Side-chain replacements in a minibinder against a release factor methyltransferase

Target, peptide chain release factor N(5)-glutamine methyltransferase from an Omnitrophica bacterium: MEYSETVPVQYQEGTAAFMDMNVLVDPRVLIPRPETELLVSVAAGLCRGKSWKSPVILDVGTGTGVIPLGLTKLIEDCRVIGADICEEALNVARENLRRFNREDRVELVVSDMFAAFVPEYENFFDCVVSNPPYVSEKDYEGLDAWVKAEPRIALCAGREGMDHLNVLAGQSGRFLAPGGFIAVEAGYDQAQKVKDAFRVSGFTDITAFRDFNGYERVITGWKRG

Starting binder, 63 residues: MRRRRSAREKEAERRAIRKLWQAAIILIIEPLAKSDDPEAQEEYQELYDEVEEVVKDLLEALD

The two are predicted to dock like this:
């Protein structure tokens, strides 16, 4: 059974499909998921609903850069900062930006969550978007081998899987302009915990959007002006 | 006489339906962002459920 490899086919091919784009991937980055297309669509729809012509957006944990690529595809004049703690992941993102001619609208920044944005970016972004790690330590142990070929740091979010989601809920408001919003992807069973964290942190009009399989997948909250 | 579709053709059709669903969701969400009206949330939910049902029916008909 030498042909039963545990390597994702996308890593073998070097590419993954996302929103009609074939983006470069390798083991330095999480392979983009179909559910993340919903995150991009929701964030873009809310920006368009506000009639923001040139929204400024932060993508926390950008990985391959697919969220910036998707947002700049859907919003004509947006500007996106893609942040990631892993410089090697940003090297992949940079190559993707170059291949899709998005370098002029997307800046990449090494940052542990919001660490690089203090204090210059307080009250700055119209939107904070993130597909953070959200897999619990227990659930990680049960993942298939080919999923575990992806970076653990891109998957695991502490004992309960909420570490990064809690940071996003607790800290995003500081960096959002008044009237801005946060949008996050969460695990299929985490929506209520994220809603509660957003409520405790003072976000309003908290909404959950279901993915194609019917699970509440993307949660949004607004910062009042 | 219906032509049998290849696995590649079926996947392409499913991807196209998913794209239509995503486009519809964007259009439904735009009014939600503009309104503080509590009825806007209910209208969003009703439209979302209708779009989701139509898309599921389309996927079933293609398979």
């Amino acid at each position: 059974m030498e042909y039963s490899e545990t390597v994702p086919v996308q890593y073998q091919e070097g590419t993954a499909a996302f929103m009609d784009m074939n983006v470069l991937v390798d083991p330095r980055v999480l392979i983009p998921r179909p559910e993340t297309e919903l995150l991009v669509s929701v964030a873009a729809g809310l920006c368009r609903g506000k009639s923001w012509k040139s929204p400024v957006i932060l993508d926390v944990g950008t990985g391959t850069g697919v969220i910036p690529l998707g947002l700049t595809k859907l919003i004509e004049d947006c500007r996106v900062i893609g942040a990631d703690i892993c410089e090697e992941a940003l090297n992949v993102a940079r190559e993707n930006l170059r291949r899709f001619n998005r370098e002029d609208r997307v800046e990449l920044v090494v940052s542990d969550m919001f660490a690089a944005f203090v204090p210059e970016y307080e009250n700055f972004f119209d939107c904070v978007v993130s597909n953070p790690p959200y897999v619990s330590e227990k659930d990680y142990e049960g993942l298939d081998a080919w999923v575990k070929a992806e970076p653990r740091i891109a998957l695991c979010a502490g004992r309960e899987g909420m570490d990064h989601l809690n940071v996003l809920a607790g800290q995003s408001g500081r960096f959002l302009a008044p009237g801005g919003f946060i949008a996050v992807e969460a695990g299929y069973d985490q929506a209520q915990k994220v809603k509660d964290a957003f409520r405790v942190s003072g976000f309003t009009d908290i909404t959950a959007f279901r993915d194609f399989n019917g699970y509440e997948r993307v949660i949004t909250g607004w910062k009042r002006g | 006489m219906r032509r049998r579709r290849s696995a590649r053709e079926k996947e392409a059709e499913r991807r196209a339906i998913r794209k239509l669903w995503q486009a519809a969701i964007i259009l439904i969400i735009e009014p939600l962002a503009k309104s503080d009206d509590p009825e806007a949330q209910e209208e969003y939910q009703e439209l979302y459920d209708e779009v989701e049902e139509v898309v599921k029916d389309l996927l079933e008909a293609l398979d």

The site comprised a helical face of the target, from Glu37 to Gly49, and a neighbouring strand and loop around Phe209, Arg210 and Phe212. The binder's first helix lay mainly along the helical face, and its second along the strand and loop. All structures and effects described here came from computation, not from experiment. Each step altered the best design so far, called the reference, and every replacement was in the binder.

Step 1. Under the variant combining glutamate 30 to serine, alanine 33 to threonine and aspartate 36 to tyrosine, interaction with the target was predicted to be disfavoured. In the first helix, Glu30 had formed a salt bridge with target Arg48, and Ala33 had rested on target Leu46 and Gly49; Asp36, in a loop, had no steady partner. The variant could not be placed reliably, and no single replacement could be blamed. The starting design remained the reference.

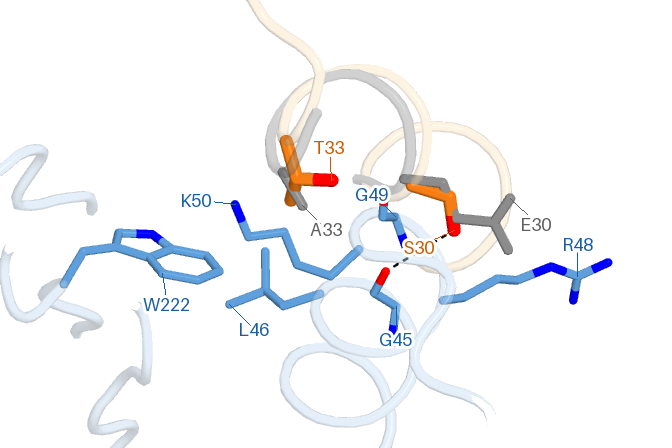
Alanine 33 to threonine and glutamate 30 to serine near target Leu46, Arg48 and Gly49, with old side chains gray, new ones orange and target residues blue. In every panel, a dashed line is a polar contact in that particular model; a bond that most other predictions lack is treated as absent in the text.

Step 2. With glutamine 22 to arginine applied, predicted binding was enhanced. Gln22, in the first helix, had hydrogen-bonded to target Glu37. Arg22 still packed against that residue and now formed a salt bridge with it, so a positive charge appeared to suit this acidic spot better than a neutral amide. This variant became the reference.

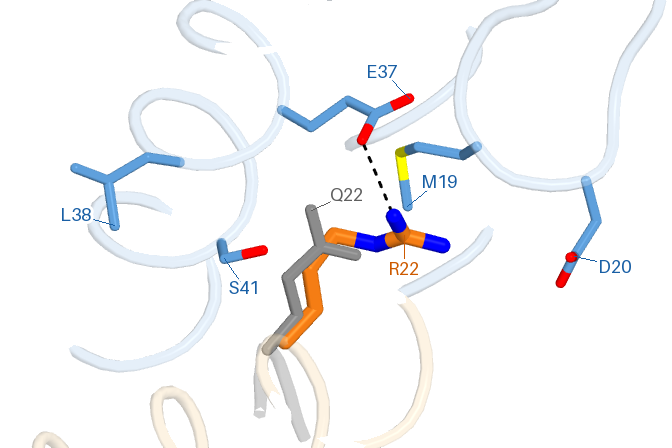
Glutamine 22 to arginine, with target Met19, Asp20 and Glu37.

Step 3. For the variant with tryptophan 21 to valine, isoleucine 29 to phenylalanine and alanine 33 to asparagine, modelled binding was far worse. Trp21 had covered target Leu38, Asp211 and Phe212, while Ile29 had sat among target Val42, Gly45, Leu46 and Phe209. No dependable complex emerged. Lost nonpolar surface at position 21 and crowding at 29 and 33 were all plausible causes, and the replacements were dropped.

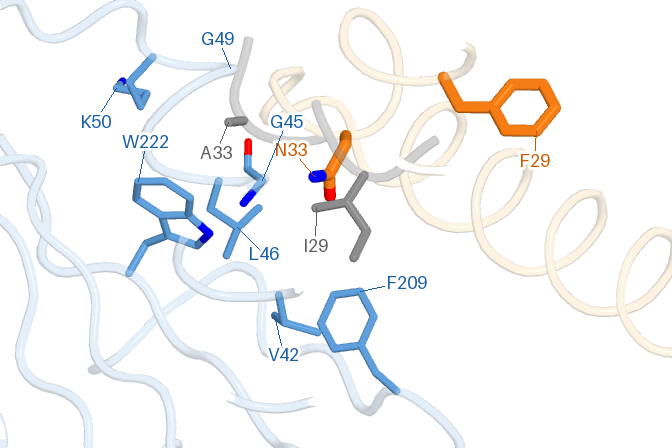
Alanine 33 to asparagine and isoleucine 29 to phenylalanine, laid onto the earlier design's pose beside target Val42, Leu46, Gly49 and Phe209.

Step 4. Carrying alanine 33 to leucine alone, the binder was expected to engage the target far less readily. In the reference, the alanine methyl lay against target Leu46, Gly49, Lys50 and Trp222, whereas the leucine variant had no trustworthy placement. Glycine lets a neighbouring helix approach closely, which probably left too little room for leucine. Alanine was kept.

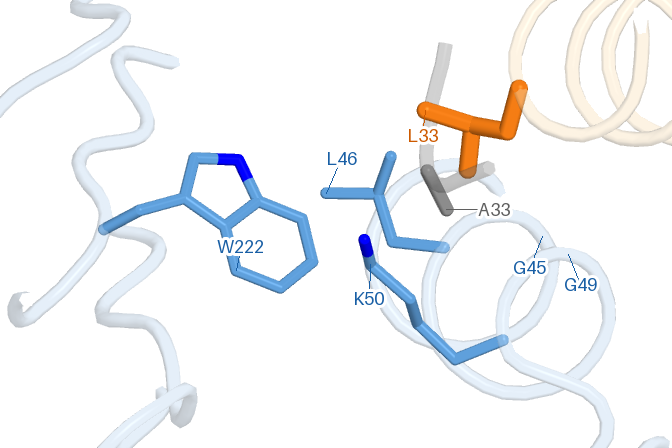
Alanine 33 to leucine, with target Leu46, Gly49, Lys50 and Trp222.

Step 5. When lysine 34 to glutamine was introduced into the reference, predicted binding held about steady. Lys34, late in the first helix, had leaned on target Gly49, and Gln34 hydrogen-bonded to that residue's backbone. Elsewhere, binder Tyr48 gained a hydrogen bond to the backbone of target Asp211, while binder Arg18 and Trp21 lost some packing. The changes may have cancelled out, and lysine stayed.

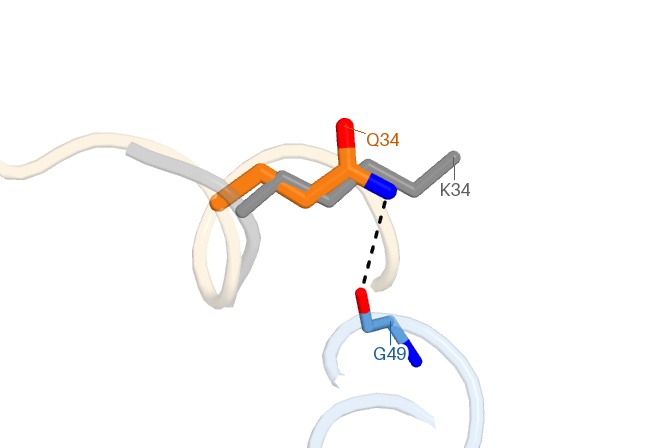
Lysine 34 to glutamine beside target Gly49.

Step 6. Under the arginine 18 to valine variant, the computed interaction was essentially unaffected. Both side chains packed on target Phe212 from the first helix, suggesting that this contact did not need a charge. Other contacts shifted, including the loss of a salt bridge from binder Glu52 to target Arg210, with little net effect. The reference was unchanged.

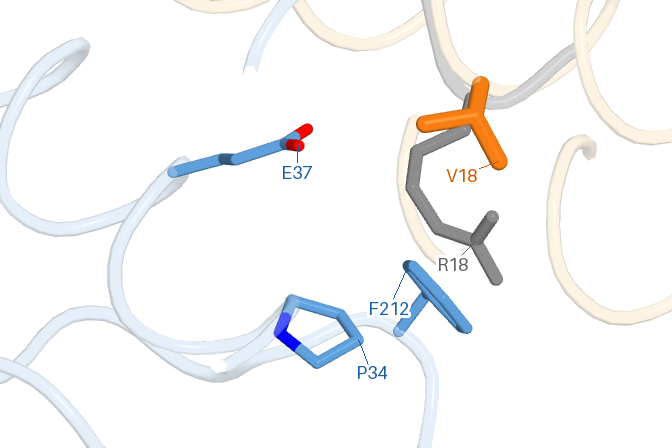
Arginine 18 to valine, with target Pro34, Glu37 and Phe212.

Step 7. With glutamate 30 to tyrosine applied, predicted binding was reduced. Glu30 had lain over target Gly45, Arg48 and Gly49, pairing its charge with the arginine. The tyrosine variant's position on the target was uncertain. A neutral ring could not reproduce the salt bridge and may also have been too bulky, so glutamate was retained.

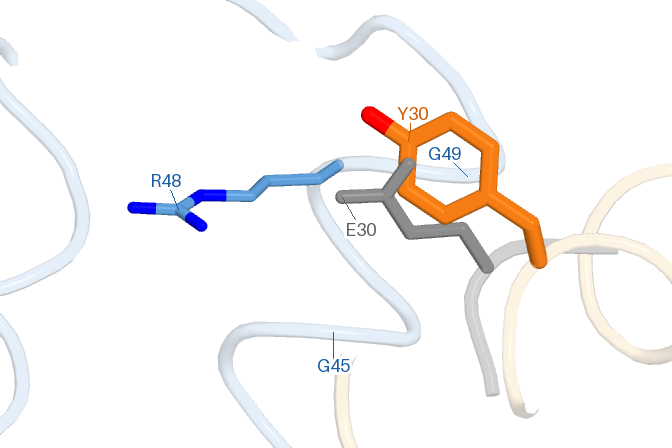
Glutamate 30 to tyrosine, with target Gly45, Arg48 and Gly49.

Step 8. For the aspartate 49 to glutamate variant, modelled binding was about the same. Asp49, in the second helix, had made a salt bridge with target Arg210, whereas the longer Glu49 held no lasting contact. That bridge therefore seemed to contribute little, perhaps because binder Glu52 could pair with the same arginine. The replacement was not adopted.

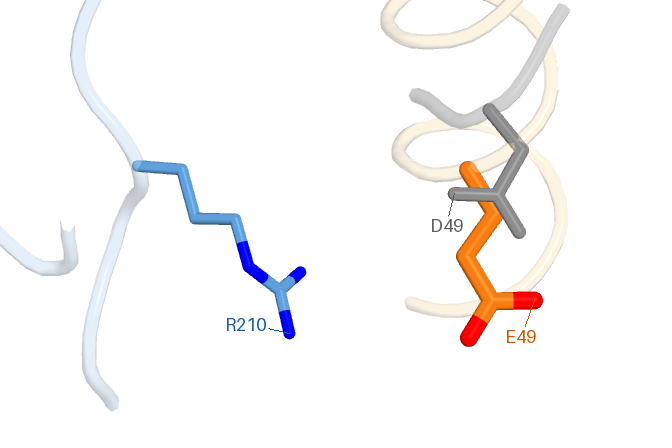
Aspartate 49 to glutamate near target Arg210.

Step 9. Given glutamine 45 to methionine, the binder was predicted to bind far more readily. Gln45, in the second helix, had only grazed target Arg210, but Met45 packed on Thr207 and Phe209 of the target strand. Its flexible, nonpolar side chain probably buried surface that the amide had left unused. Binder Arg22 also gained a salt bridge to target Asp20 as binder Lys19 lost its own, and packing shifted along both helices. This design became the reference.

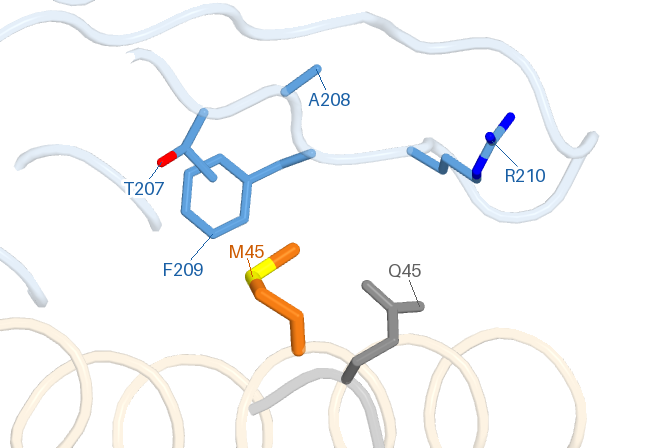
Glutamine 45 to methionine, with target Thr207, Ala208, Phe209 and Arg210.

Step 10. When arginine 22 to histidine was introduced, computed binding declined. Arg22 had packed on target Met19 and bridged to both Asp20 and Glu37. His22 instead hydrogen-bonded to target Glu37 and Ser41, and binder Lys19 recovered its bridge to Asp20. Like the original glutamine, a shorter and largely neutral side chain seemed a poorer match for the acidic patch. Arginine stayed.

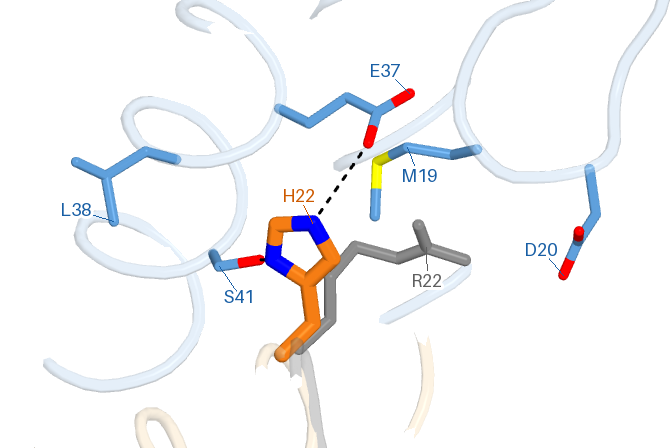
Arginine 22 to histidine, with target Met19, Asp20, Glu37 and Ser41.

Step 11. Under the isoleucine 29 to phenylalanine variant, interaction was predicted to be strongly disfavoured. Ile29 had fitted between Val42, Gly45 and Leu46 of the target helix and Phe209 of the strand; with phenylalanine, no credible arrangement was found. Both residues are hydrophobic, so the size and shape of the ring were the likely problem. This replacement alone could have accounted for step 3, and it was discarded.

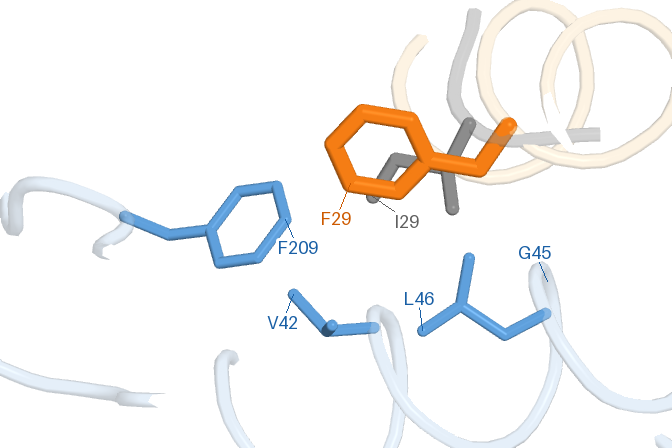
Isoleucine 29 to phenylalanine, with target Val42, Gly45, Leu46 and Phe209.

Step 12. With tyrosine 48 to valine applied, modelled binding was weakened. From the second helix, Tyr48 had packed on target Leu38 and Phe209 and hydrogen-bonded to the backbone of Arg210. Val48 scarcely reached Phe209, and binder Ile25 and Leu32 also lost packing. The position appeared to benefit from the ring's reach and its polar tip, though their shares could not be separated. Tyrosine was kept.

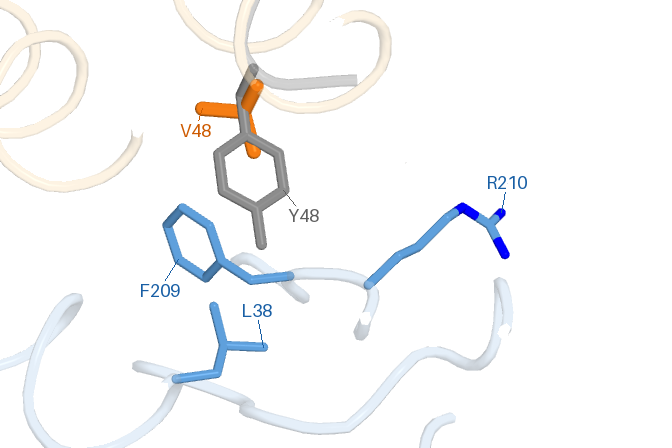
Tyrosine 48 to valine, with target Leu38, Phe209 and Arg210.

Step 13. For the alanine 33 to glutamine variant, the predicted interface bound worse. Gln33 kept the contacts with target Leu46 and Gly49 and extended to Lys50 and Trp222, but binder Met45 lost target Thr207 and binder Tyr48 lost target Leu38. Making room for the longer side chain may have eased the second helix away. The penalty was milder than with leucine, perhaps because glutamine bends more freely. The reference stood.

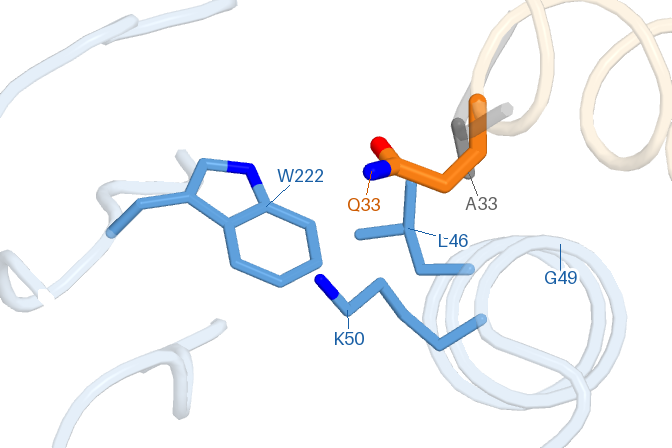
Alanine 33 to glutamine, with target Leu46, Gly49, Lys50 and Trp222.

Step 14. Bearing isoleucine 25 to valine, aspartate 49 to asparagine and lysine 56 to methionine, the binder was expected to bind more readily. In the first helix, Ile25 had touched only target Ser41, whereas the smaller Val25 nestled against Leu38, Ser41 and Val42. In the second, Asp49 had by then been only marginally in contact with target Arg210, while Asn49 packed on it and hydrogen-bonded to it. Met56 kept the lysine's contact with target Phe212 and added Asn213. Closer seating may have helped, although some packing was lost elsewhere and no replacement could be credited individually. All three entered the reference.

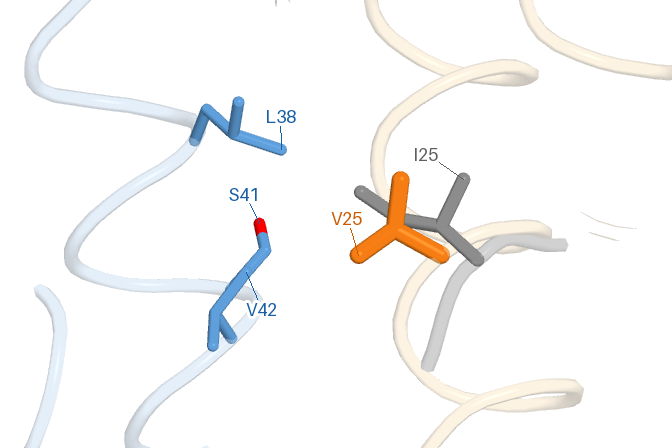
Isoleucine 25 to valine, with target Leu38, Ser41 and Val42.

Step 15. When isoleucine 29 to tyrosine, alanine 33 to aspartate and leucine 59 to tryptophan were introduced, predicted binding fell sharply. Ile29 and Ala33 had held their places on the target helix, and Leu59, late in the second helix, had packed on target Phe212. The variant yielded no reliable binding geometry. Each replacement added bulk, and those at 29 and 33 echoed earlier losses, but their effects were not separable. None was kept.

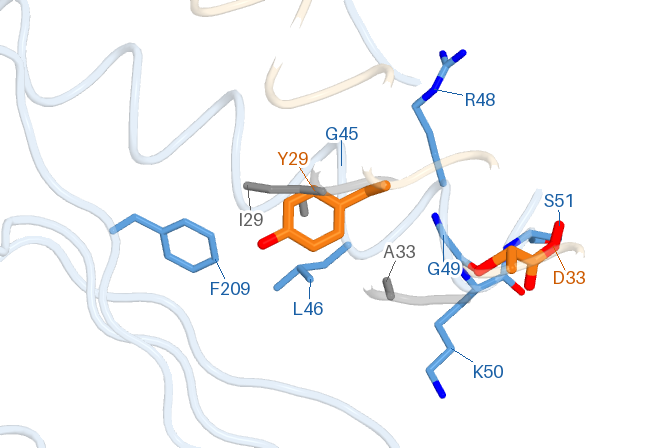
Isoleucine 29 to tyrosine and alanine 33 to aspartate, with target Gly45, Leu46, Gly49 and Phe209.

Step 16. Under the variant combining arginine 18 to tyrosine, arginine 22 to lysine and glutamate 30 to arginine, the computed interaction was strongly disfavoured. Arg18 had rested on target Phe212, Arg22 had paired with target Asp20 and Glu37, and Glu30 with target Arg48. How the variant would sit was unresolved. Repulsion between the new Arg30 and target Arg48 was a reasonable suspect, but either other replacement could have contributed. The reference was retained.

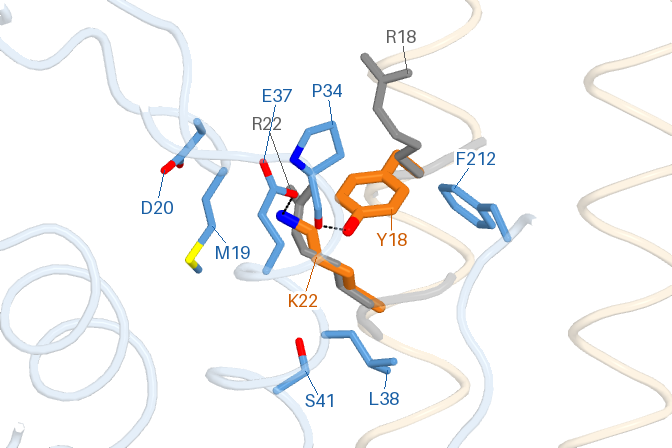
Arginine 22 to lysine and arginine 18 to tyrosine, with target Asp20, Glu37 and Phe212.

Step 17. With alanine 33 to aspartate applied alone, predicted binding was greatly reduced. Asp33 lost the alanine's packing on target Leu46 and Gly49 and touched only Trp222. A carboxylate is costly to bury, and this one probably suited neither the tight space nor its nonpolar lining. The replacement was rejected.

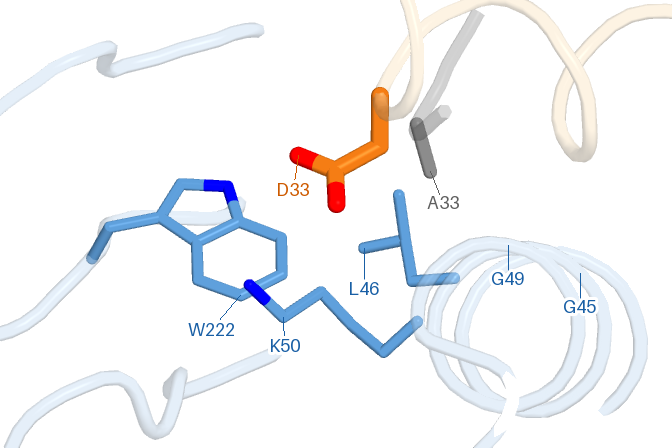
Alanine 33 to aspartate, with target Leu46, Gly49 and Trp222.

Step 18. For the valine 25 to phenylalanine variant, modelled binding was far worse. Val25 had fitted against target Leu38, Ser41 and Val42, but the phenylalanine variant could not be positioned with any assurance. A space that accepted isoleucine and valine was probably too shallow for an aromatic ring. Valine stayed.

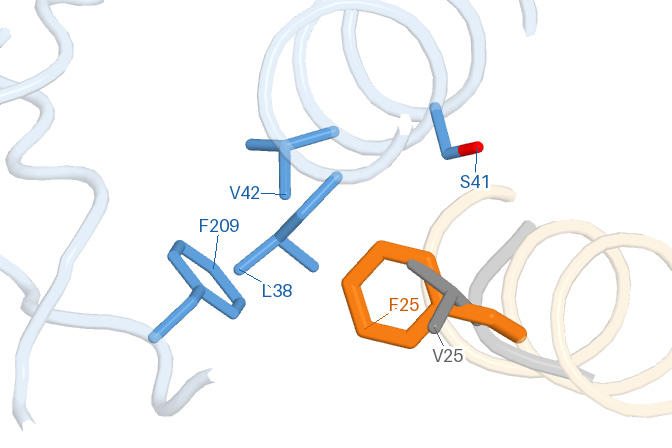
Valine 25 to phenylalanine, with target Leu38, Ser41, Val42 and Phe209.

The best design overall was that of step 14, carrying Arg22, Val25, Met45, Asn49 and Met56. Its interface was modelled with confidence, and it was predicted to bind far better than the starting design.

Final binder: MRRRRSAREKEAERRAIRKLWRAAVILIIEPLAKSDDPEAQEEYMELYNEVEEVVMDLLEALD

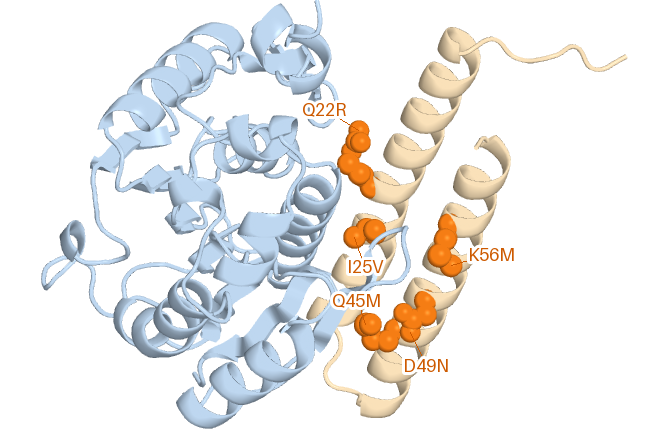
The whole final complex, with the target pale blue, the binder pale orange and the side chains that differ from the start as orange spheres.

Against the target helix, the predictions favoured compact nonpolar side chains on the binder: valine or isoleucine at 25, isoleucine at 29 and alanine at 33. Charged partners flanked this core, with binder Arg22 facing target Asp20 and Glu37, and binder Glu30 facing target Arg48. The target strand was best met by longer side chains, with binder Met45 on Thr207 and Phe209, giving the largest gain, and binder Tyr48 reaching the backbone of Arg210. Binder Trp21, Met56 and Leu59 covered target Phe212, and binder Asn49, Glu52 and Glu53 engaged target Arg210, although their individual worth was not established. Positions 18, 34 and 49 tolerated the single replacements tried. The predictions argued against aromatic rings at 25 and 29, anything larger than alanine at 33, a short side chain at 48, and giving up the complementary charges at 22 and 30.